# Shaping a nanobody against TsaE

Our target was TsaE, a tRNA threonylcarbamoyladenosine biosynthesis protein from Actinomycetota.

Target sequence: MHLEILSESPGMTIELGKNFSKILTGGDIIIFSGELGGGKTTFISGLAGGLGVRENLSSPSFTILNQYQAGKLKLVHIDFYRLDGIDEFDNIGLDDHIYDSSSVICIEWGEKIQEYIKKDYLNICFNYIIEDGDSINKRIITFNSSNSYWDKKLAKLKKVLARVDIKYI

Starting nanobody, numbered sequentially along the chain: QVQLQESGGGLVQPGGSLRLSCAASGTISRFYQMGWYRQAPGKERELVASIVGEDFTNYAESVEGRFTISRDNVKNTLYLQMNSLKPEDTAMYYCRDFSRLSWGQGTQVTVSS

Computed backbone of the complex, before any changes:
Amino acid sequence: MHLEILSESPGMTIELGKNFSKILTGGDIIIFSGELGGGKTTFISGLAGGLGVRENLSSPSFTILNQYQAGKLKLVHIDFYRLDGIDEFDNIGLDDHIYDSSSVICIEWGEKIQEYIKKDYLNICFNYIIEDGDSINKRIITFNSSNSYWDKKLAKLKKVLARVDIKYI
Amino acid sequence: QVQLQESGGGLVQPGGSLRLSCAASGTISRFYQMGWYRQAPGKERELVASIVGEDFTNYAESVEGRFTISRDNVKNTLYLQMNSLKPEDTAMYYCRDFSRLSWGQGTQVTVSS
């Protein structure tokens, strides 16, 4: 299943992340793809706010992994931008987080490790708009599922987005 | 300004194969996410396949196992290998650069006995 949303601003990207959090449950894995500065961390900060994370969220590009308490859930935010080898996956204990049913896992640059993730995951991709005019703040954000688990969750997301007048294709 | 040119469509018998190509021209841009859409007469445009980077791919359920999306970032070209073609695959096929809102002209695929 595939959803496409035009985000007109960073504020809309945050709002989209917040609404997306409404369909999340423990054990969910989301891989975030797209160019640097494309809105991945902005969306995840909205998602974190929607889960009840009280801290300011920042990209863990330097620390690799940050954890946040989100009520009974734990938000695990991982950034593989600087990582090129499988040995670094073992160093961060990725398997311990993936199989933790109380964790929601957000992985920036997660396409680098997609082969090593044995559970169903969702891909969210962020695309700059490179057309003329007022497009510098615009993004095409796609939600890409290749499994029945996330197909069902994206169907719920469609209902959530319709209630707040966020248009999707 | 990037322009997309689709090619490789045509008439083919059921069970046959086609390879679609999409060449990008114009200003240098990053094609981080690209895809193939199709539109049959009287139907809405639908995503067939998408690719992120070189090998992170997603497929519509109706084409999974039969179609393969790939890209050559040196040639700046996107491909769709279509195998085991069915009459229901008949459509205009469009290359999509997700960094743009505009569409190309498309290439017609017709599967008919």
């Amino acid at each position: 299943m595939h959803l496409e949303i035009l985000s007109e601003s960073p504020g809309m990207t945050i709002e989209l992340g917040k609404n997306f959090s409404k369909i999340l449950t423990g054990g969910d894995i989301i891989i975030f793809s797209g160019e640097l500065g494309g809105g991945k961390t902005t969306f995840i900060s909205g998602l974190a706010g929607g889960l009840g994370v009280r801290e300011n969220l920042s990209s863990p590009s330097f620390t690799i992994l940050n954890q946040y308490q989100a009520g009974k859930l734990k938000l695990v935010h991982i950034d593989f931008y600087r990582l090129d080898g499988i040995d670094e996956f073992d160093n961060i204990g990725l398997d311990d987080h993936i199989y933790d049913s109380s964790s929601v896992i957000c992985i920036e640059w997660g396409e680098k490790i997609q082969e090593y993730i044995k559970k169903d995951y969702l891909n969210i991709c962020f695309n700059y708009i490179i057309e003329d005019g007022d497009s510098i703040n615009k993004r095409i954000i796609t939600f890409n599922s290749s499994n029945s688990y996330w197909d069902k969750k994206l169907a719920k997301l469609k209902k959530v987005l319709a209630r707040v007048d966020i248009k999707y294709i | 300004q990037v322009q997309l040119q689709e090619s490789g469509g045509g008439l083919v018998q059921p069970g046959g194969s086609l390879r679609l190509s999409c060449a990008a021209s114009g200003t240098i841009s990053r094609f981080y996410q690209m895809g193939w859409y199709r539109q049959a007469p009287g139907k809405e445009r639908e995503l067939v396949a998408s690719i992120v980077g070189e090998d992170f791919t997603n497929y519509a359920e109706s084409v999974e196992g039969r179609f393969t999306i790939s890209r050559d970032n040196v040639k700046n070209t996107l491909y769709l290998q279509m195998n085991s073609l069915k009459p229901e695959d008949t459509a205009m096929y469009y290359c999509r650069d997700f960094s743009r809102l505009s569409w190309g002209q498309g290439t017609q695929v017709t599967v008919s006995s």

Every structure here was computed rather than measured, so take each effect on binding as a prediction.

## 1. F98H

For F98H, the model expected binding to fall sharply from that of the starting design. F98, in the binder's CDR3, had rested against the target's H2, N127 and T142. With the smaller, more polar histidine, no reliable complex emerged, so we could only suspect that this site needed a large, hydrophobic ring.

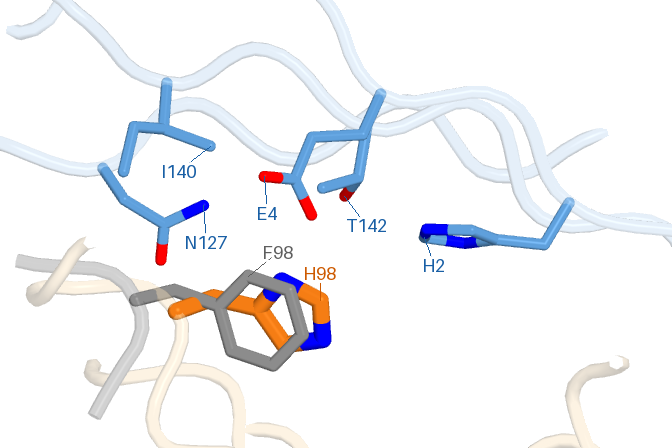
F98H near the target's H2, N127 and T142, with the old side chain gray, the new one orange and target residues blue. In every panel, a dashed line is a polar contact in that particular model; the text goes by what most predictions agree on, which may be fewer bonds.

## 2. S50F

Now, when it came to S50F, predicted binding got worse. The small CDR2 serine had only grazed the target's N144, while phenylalanine pressed against it. That added contact did not explain the loss, though a bulky ring may have fitted poorly beside the polar amide. We stayed with the starting design.

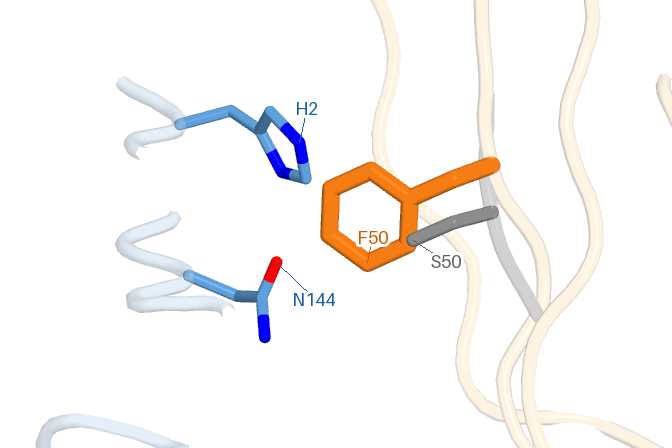
S50F beside the target's H2 and N144.

## 3. N58T

The computed outcome of N58T for target engagement was an improvement. This CDR2 position traded contact with the target's N144 for contact with M1, and the binder's F56 moved off the target's Q114. Those exchanges offered no clear reason for the gain, but this candidate became the current lead.

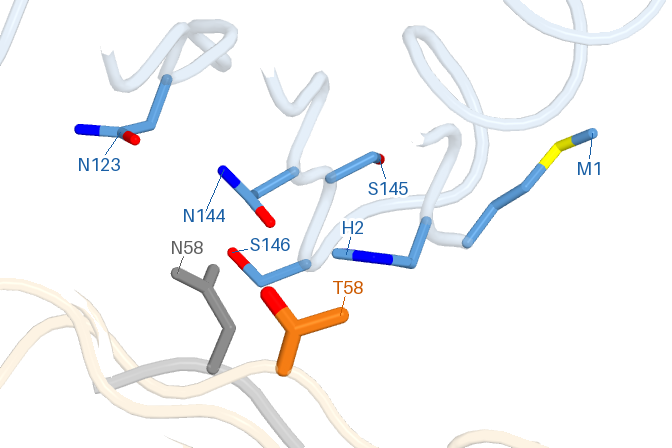
N58T with the target's M1, H2, N144 and S146.

## 4. Y32S and F98H

After Y32S and F98H, the binder showed a loss in predicted affinity relative to the current lead. Position 32, in CDR1, just brushed the target's N127 either way. This time histidine 98 could be placed: it hydrogen-bonded to the target's T142 but lacked phenylalanine's broad contact.

The binder's F31 and L101 picked up the target's G34 and I140, respectively, while its Q33 lost hydrogen bonds to N127 and T142. That trade probably hurt, and we kept neither mutation.

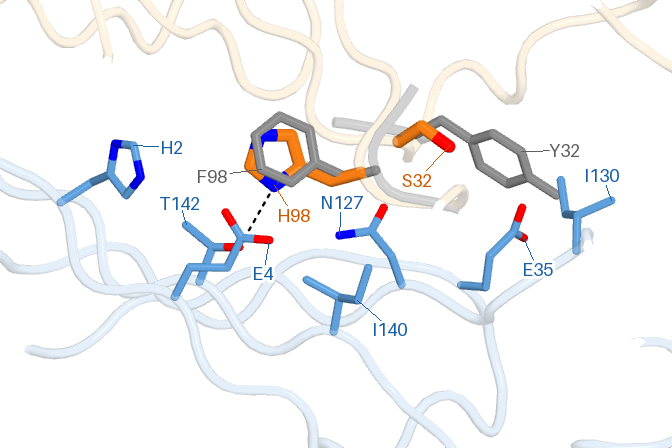
F98H and Y32S among the target's H2, E35, N127 and T142.

## 5. D55P, F98W and S99Y

Following D55P, F98W and S99Y, the binder was predicted to hold the target less tightly. Tryptophan 98 kept phenylalanine's partners, reached the target's I140 and hydrogen-bonded to its E4. But proline 55, in CDR2, gave up aspartate's hydrogen bond to the target's Q114. Tyrosine 99 lay against the target's Y128 and I130 without serine's backbone-to-backbone bond to I130.

Those losses may have outweighed the larger ring at 98, though we could not separate the effects. The current lead stood.

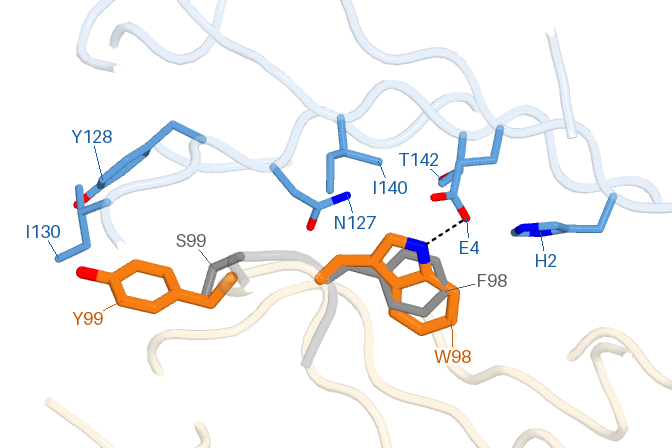
F98W and S99Y with the target's E4, Y128, I130 and I140.

## 6. F56Q

For F56Q, the model expected binding to fall. In the current lead, this CDR2 phenylalanine covered the target's Y121, N123 and N144. Glutamine instead hydrogen-bonded to the target's S33, Q114 and N123, and the binder's F98 gained contact with the target's E4.

Why wasn't that enough? Polar groups must shed water to bond with each other, so burying a nonpolar side chain here was probably worth more. F56 stayed.

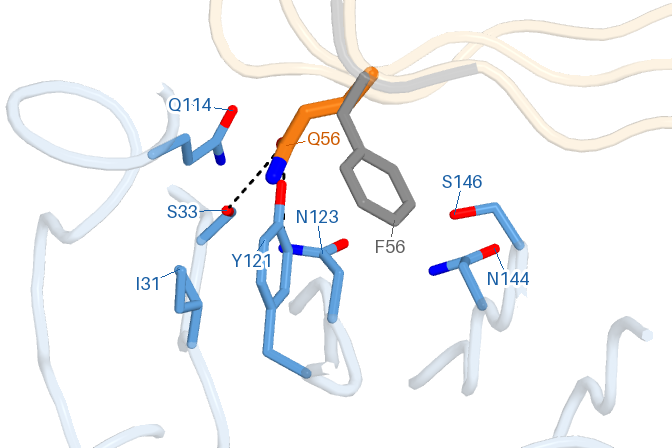
F56Q near the target's S33, Q114, Y121 and N123.

## 7. D55G, F56I and R100L

Now, when it came to D55G, F56I and R100L, modelled binding got better. Glycine 55 still bonded to the target's Q114, through its backbone. Isoleucine 56 settled against the target's I31, E111, Q114 and N123, and the binder's T57 gained a backbone hydrogen bond to the target's S146. In CDR3, leucine 100 gave up arginine's salt bridge to the target's E131 but lay against both I130 and E131.

Nonpolar contact and a more flexible CDR2 may have helped, though no mutation could take the credit alone. All three went into the current lead.

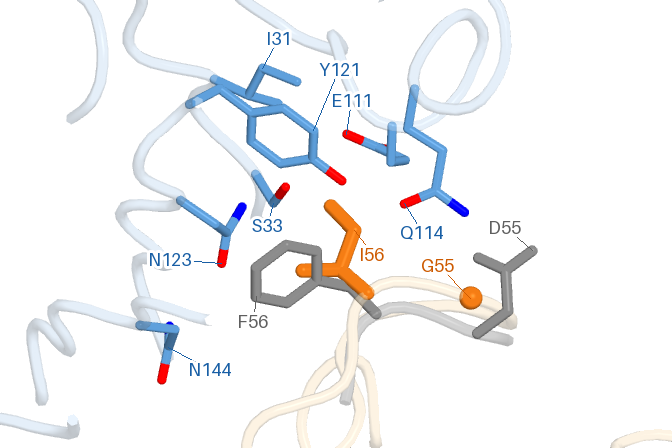
F56I and D55G with the target's I31, E111, Q114 and N123.

## 8. Q33N, V52T and S99I

The computed outcome of Q33N, V52T and S99I was a large loss in engagement. The binder's Q33 had hydrogen-bonded to the target's N127, T142 and N144, its V52 had touched C125, and its S99 had paired backbones with I130.

The candidate could not be placed with any certainty, so we could only guess: a shorter amide, a hydroxyl beside cysteine or a branched side chain on that paired backbone might each have interfered. None was kept.

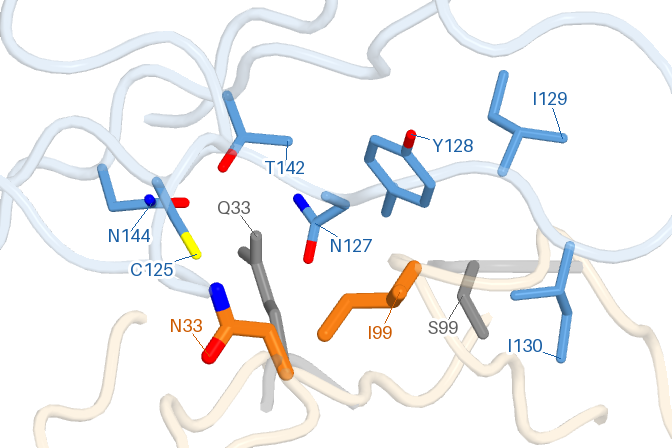
Q33N and S99I laid onto the earlier design's pose, near the target's N127, I130, T142 and N144.

## 9. R96K, L100N and S102R

After R96K, L100N and S102R, all in CDR3, predicted affinity dropped below that of the current lead. Lysine 96 preserved the salt bridge to the target's E4. However, asparagine 100 let go of the target's I130 and E131, and arginine 102 lost serine's hydrogen bonds to E131, despite bringing a complementary charge. The binder's L101 lost its backbone bond to E131 too.

The loosened grip on this target loop was the likeliest cause, and the current lead stood.

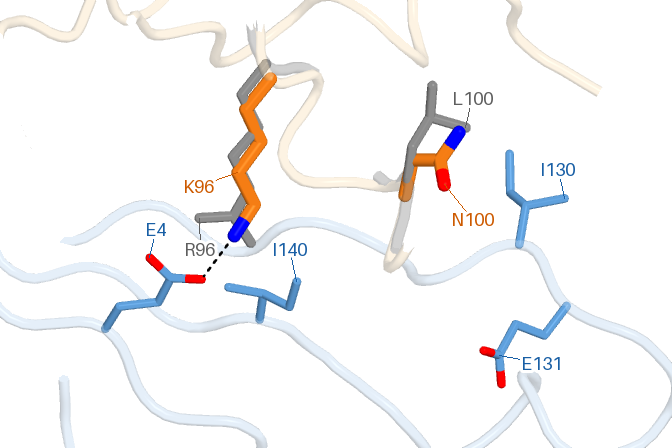
R96K and L100N with the target's E4, I130 and E131.

## 10. Y32N and F98W

Following Y32N and F98W, the binder was predicted to hold the target more tightly. Asparagine 32 sat against the target's N127, where tyrosine had by now no stable contact. Tryptophan 98 again spanned the target's H2, N127, I140 and T142, with a hydrogen bond to E4. The binder's F31 and L101 gained contact with the target's G34 and E131, respectively, while its Q33 slipped off C125.

Tryptophan offers both a broad face and a hydrogen-bond donor, which plausibly suited this mixed surface, and this time S99 was intact. Still, the gain belonged to the pair, and both joined the current lead.

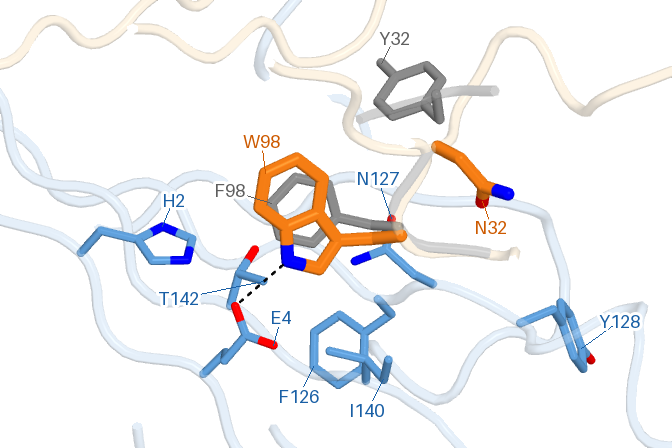
F98W and Y32N among the target's H2, E4, N127, I140 and T142.

## 11. R96Y and S99W

For R96Y and S99W, the model expected binding to fall steeply. The binder's R96 had supplied the salt bridge to the target's E4, and its S99 the backbone pairing with I130. No trustworthy arrangement was found for this candidate. Losing the positive charge, crowding the target's loop, or both might have been responsible, and we kept neither mutation.

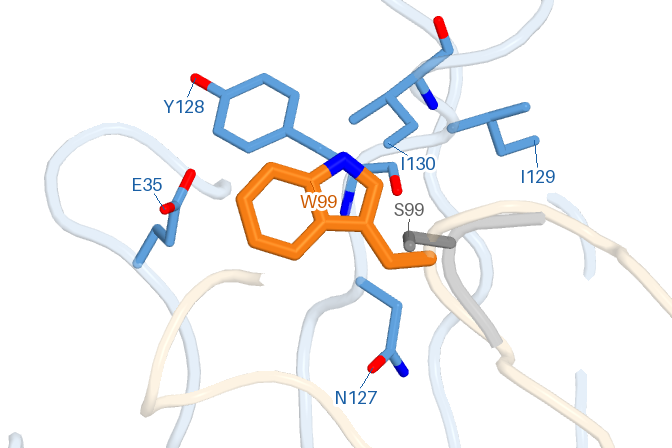
S99W laid onto the earlier design's pose, near the target's N127, Y128 and I130.

## 12. T58N

Now, when it came to T58N, predicted binding stayed about where it was. Threonine had by now come to rest on the target's N144. The restored asparagine hydrogen-bonded to the target's S146 instead, while the binder's N32 lost touch with N127. Threonine's earlier advantage therefore seemed to depend on its surroundings. The current lead kept T58.

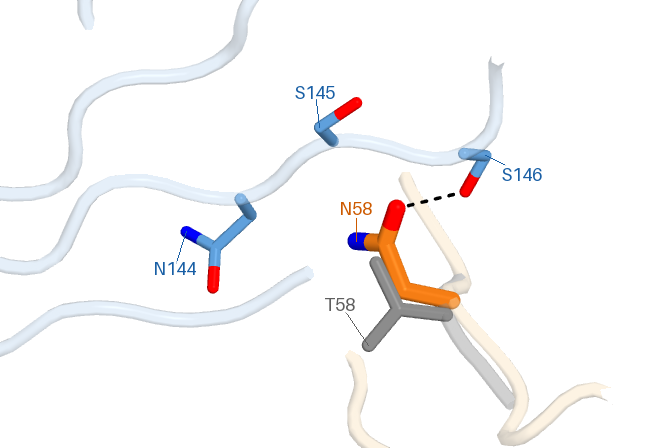
T58N beside the target's N144, S145 and S146.

## 13. F31L, G55E and S102L

The modelled outcome of F31L, G55E and S102L was a large loss in engagement. Leucine 31, in CDR1, kept the target's G34 and W109 but lost E35. Glutamate 55 hydrogen-bonded to the target's Q114, yet brought its negative charge close to E115. Leucine 102 no longer held the target's E131.

The binder's N32, T57 and L101 also lost their links to the target's N127, S146 and E131, respectively. Repulsion and weakening across all three CDRs probably added up, and nothing was carried forward.

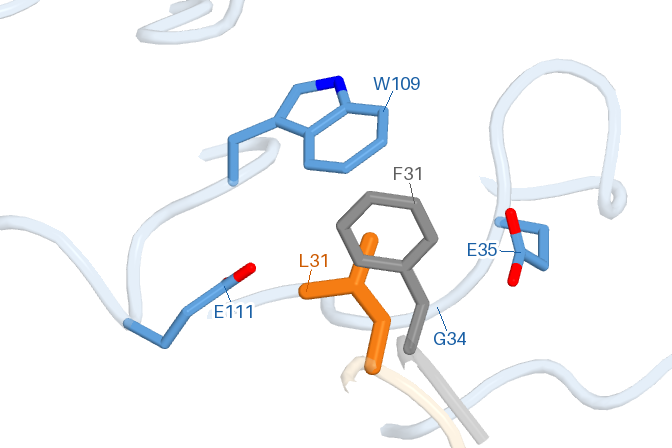
F31L with the target's G34, E35 and W109.

## 14. T57N and R96N

After T57N and R96N, the binder showed a large loss in predicted affinity against the current lead. Its T57 had made a backbone bond to the target's S146, and its R96 the salt bridge to E4. Once again, removing the charge at 96 coincided with a complex too uncertain to interpret. That pointed toward the salt bridge without clearing T57N. Both were dropped.

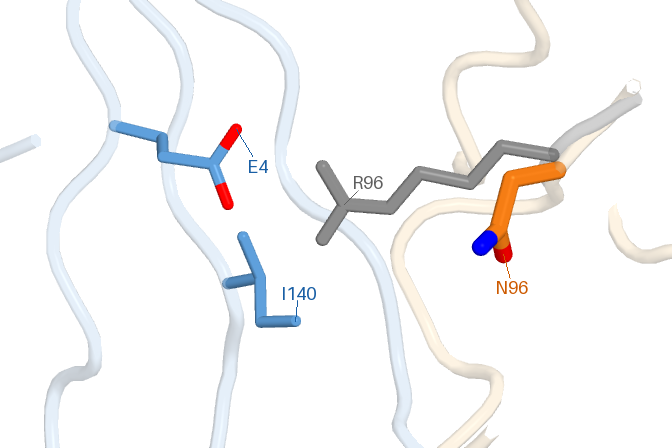
R96N laid onto the earlier design's pose, near the target's E4 and I140.

## 15. I56V and S102A

Following I56V and S102A, the binder was expected to hold the target less tightly. Valine 56, one carbon smaller, kept the target's N123 but no longer reached E111 or Q114, and the binder's T57 lost its bond to S146. Alanine 102, lacking serine's hydroxyl, released the target's E131. Either trimming could have accounted for the loss, so I56 and S102 stayed.

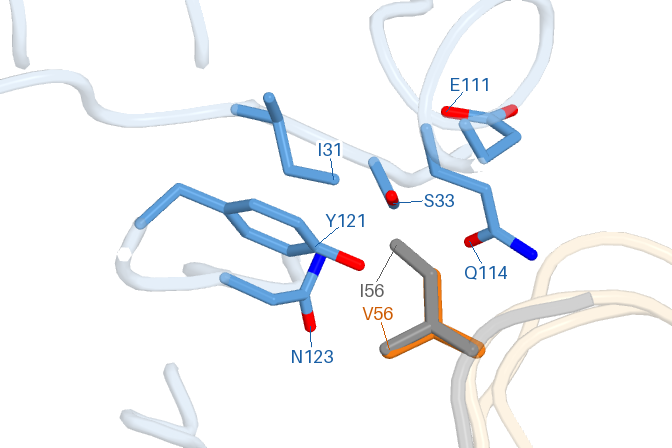
I56V with the target's E111, Q114 and N123.

## 16. Q33R

For Q33R, the model expected binding to fall. Arginine kept glutamine's hydrogen bonds to the target's N127, T142 and N144, added one to N123 and touched C125. The contacts looked richer and did not explain the result. Perhaps burying a positive charge among neutral residues cost more than it returned. We kept Q33.

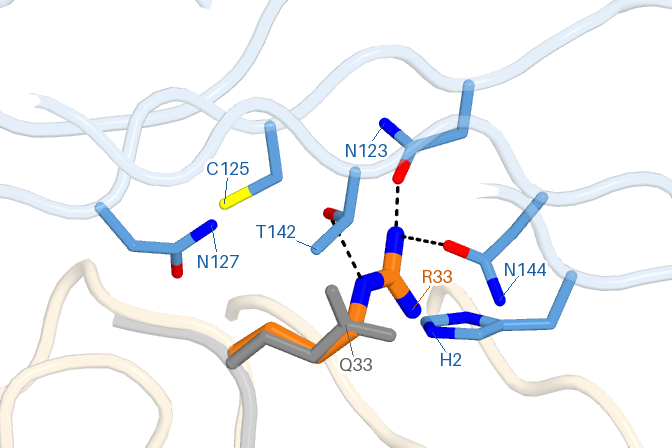
Q33R among the target's N123, C125, N127, T142 and N144.

## 17. S29G, F31Y and S50N

Now, when it came to S29G, F31Y and S50N, predicted binding got much worse. Glycine 29 lost serine's hydrogen bond to the target's E35. Tyrosine 31 kept E35 but left the target's G34 and W109, and the binder's N32 came away from N127. Asparagine 50 did gain a hydrogen bond to the target's N144, but that apparently could not offset a loosened CDR1. The current lead stood.

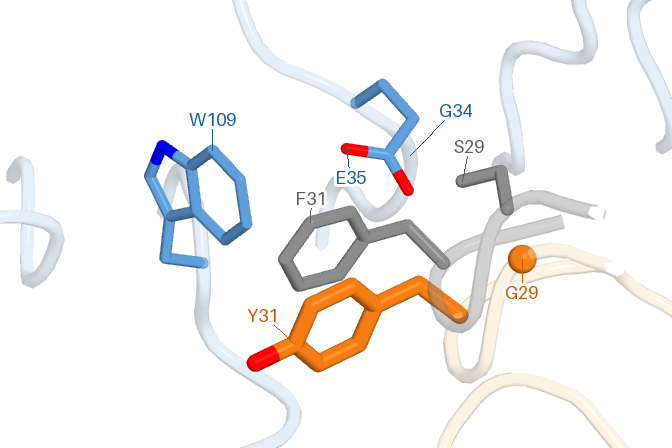
F31Y and S29G with the target's G34, E35 and W109.

## What this target wanted

The best design overall was candidate 10, carrying Y32N, D55G, F56I, N58T, F98W and R100L. It was predicted to bind far better than the start, with a confidently modelled interface.

Final sequence: QVQLQESGGGLVQPGGSLRLSCAASGTISRFNQMGWYRQAPGKERELVASIVGEGITTYAESVEGRFTISRDNVKNTLYLQMNSLKPEDTAMYYCRDWSLLSWGQGTQVTVSS

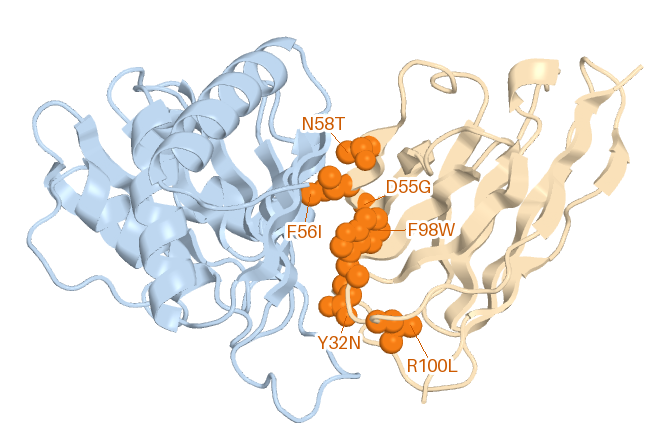
The whole final complex, with the target pale blue, the binder pale orange and side chains that differ from the start as orange spheres.

In the binder's CDR3, the predictions favored a positive charge at 96 facing the target's E4, and a large aromatic at 98, with tryptophan covering H2, N127, I140 and T142. They favored serines at 99 and 102, bonded to the target's I130 and E131, with leucines between them. Those serines and R96 were only ever changed alongside other residues, so their importance remained an inference.

In CDR1, the predictions favored a neutral glutamine at 33 for the target's N127, T142 and N144, with asparagine beside it at 32. The best design also kept serine 29 bonded to the target's E35, and phenylalanine 31 against G34 and W109. In CDR2, they favored a small residue at 50, glycine at 55 and a nonpolar side chain at 56 long enough to reach the target's E111 and Q114. Position 58 proved more forgiving.

The predictions argued against histidine at binder position 98, arginine at 33, glutamine at 56 and bulk at 50. More tentatively, they discouraged glutamate at 55, near the target's E115, and anything that loosened CDR3 from the target's I130 and E131. Throughout, extra hydrogen bonds alone were no guarantee of better predicted binding.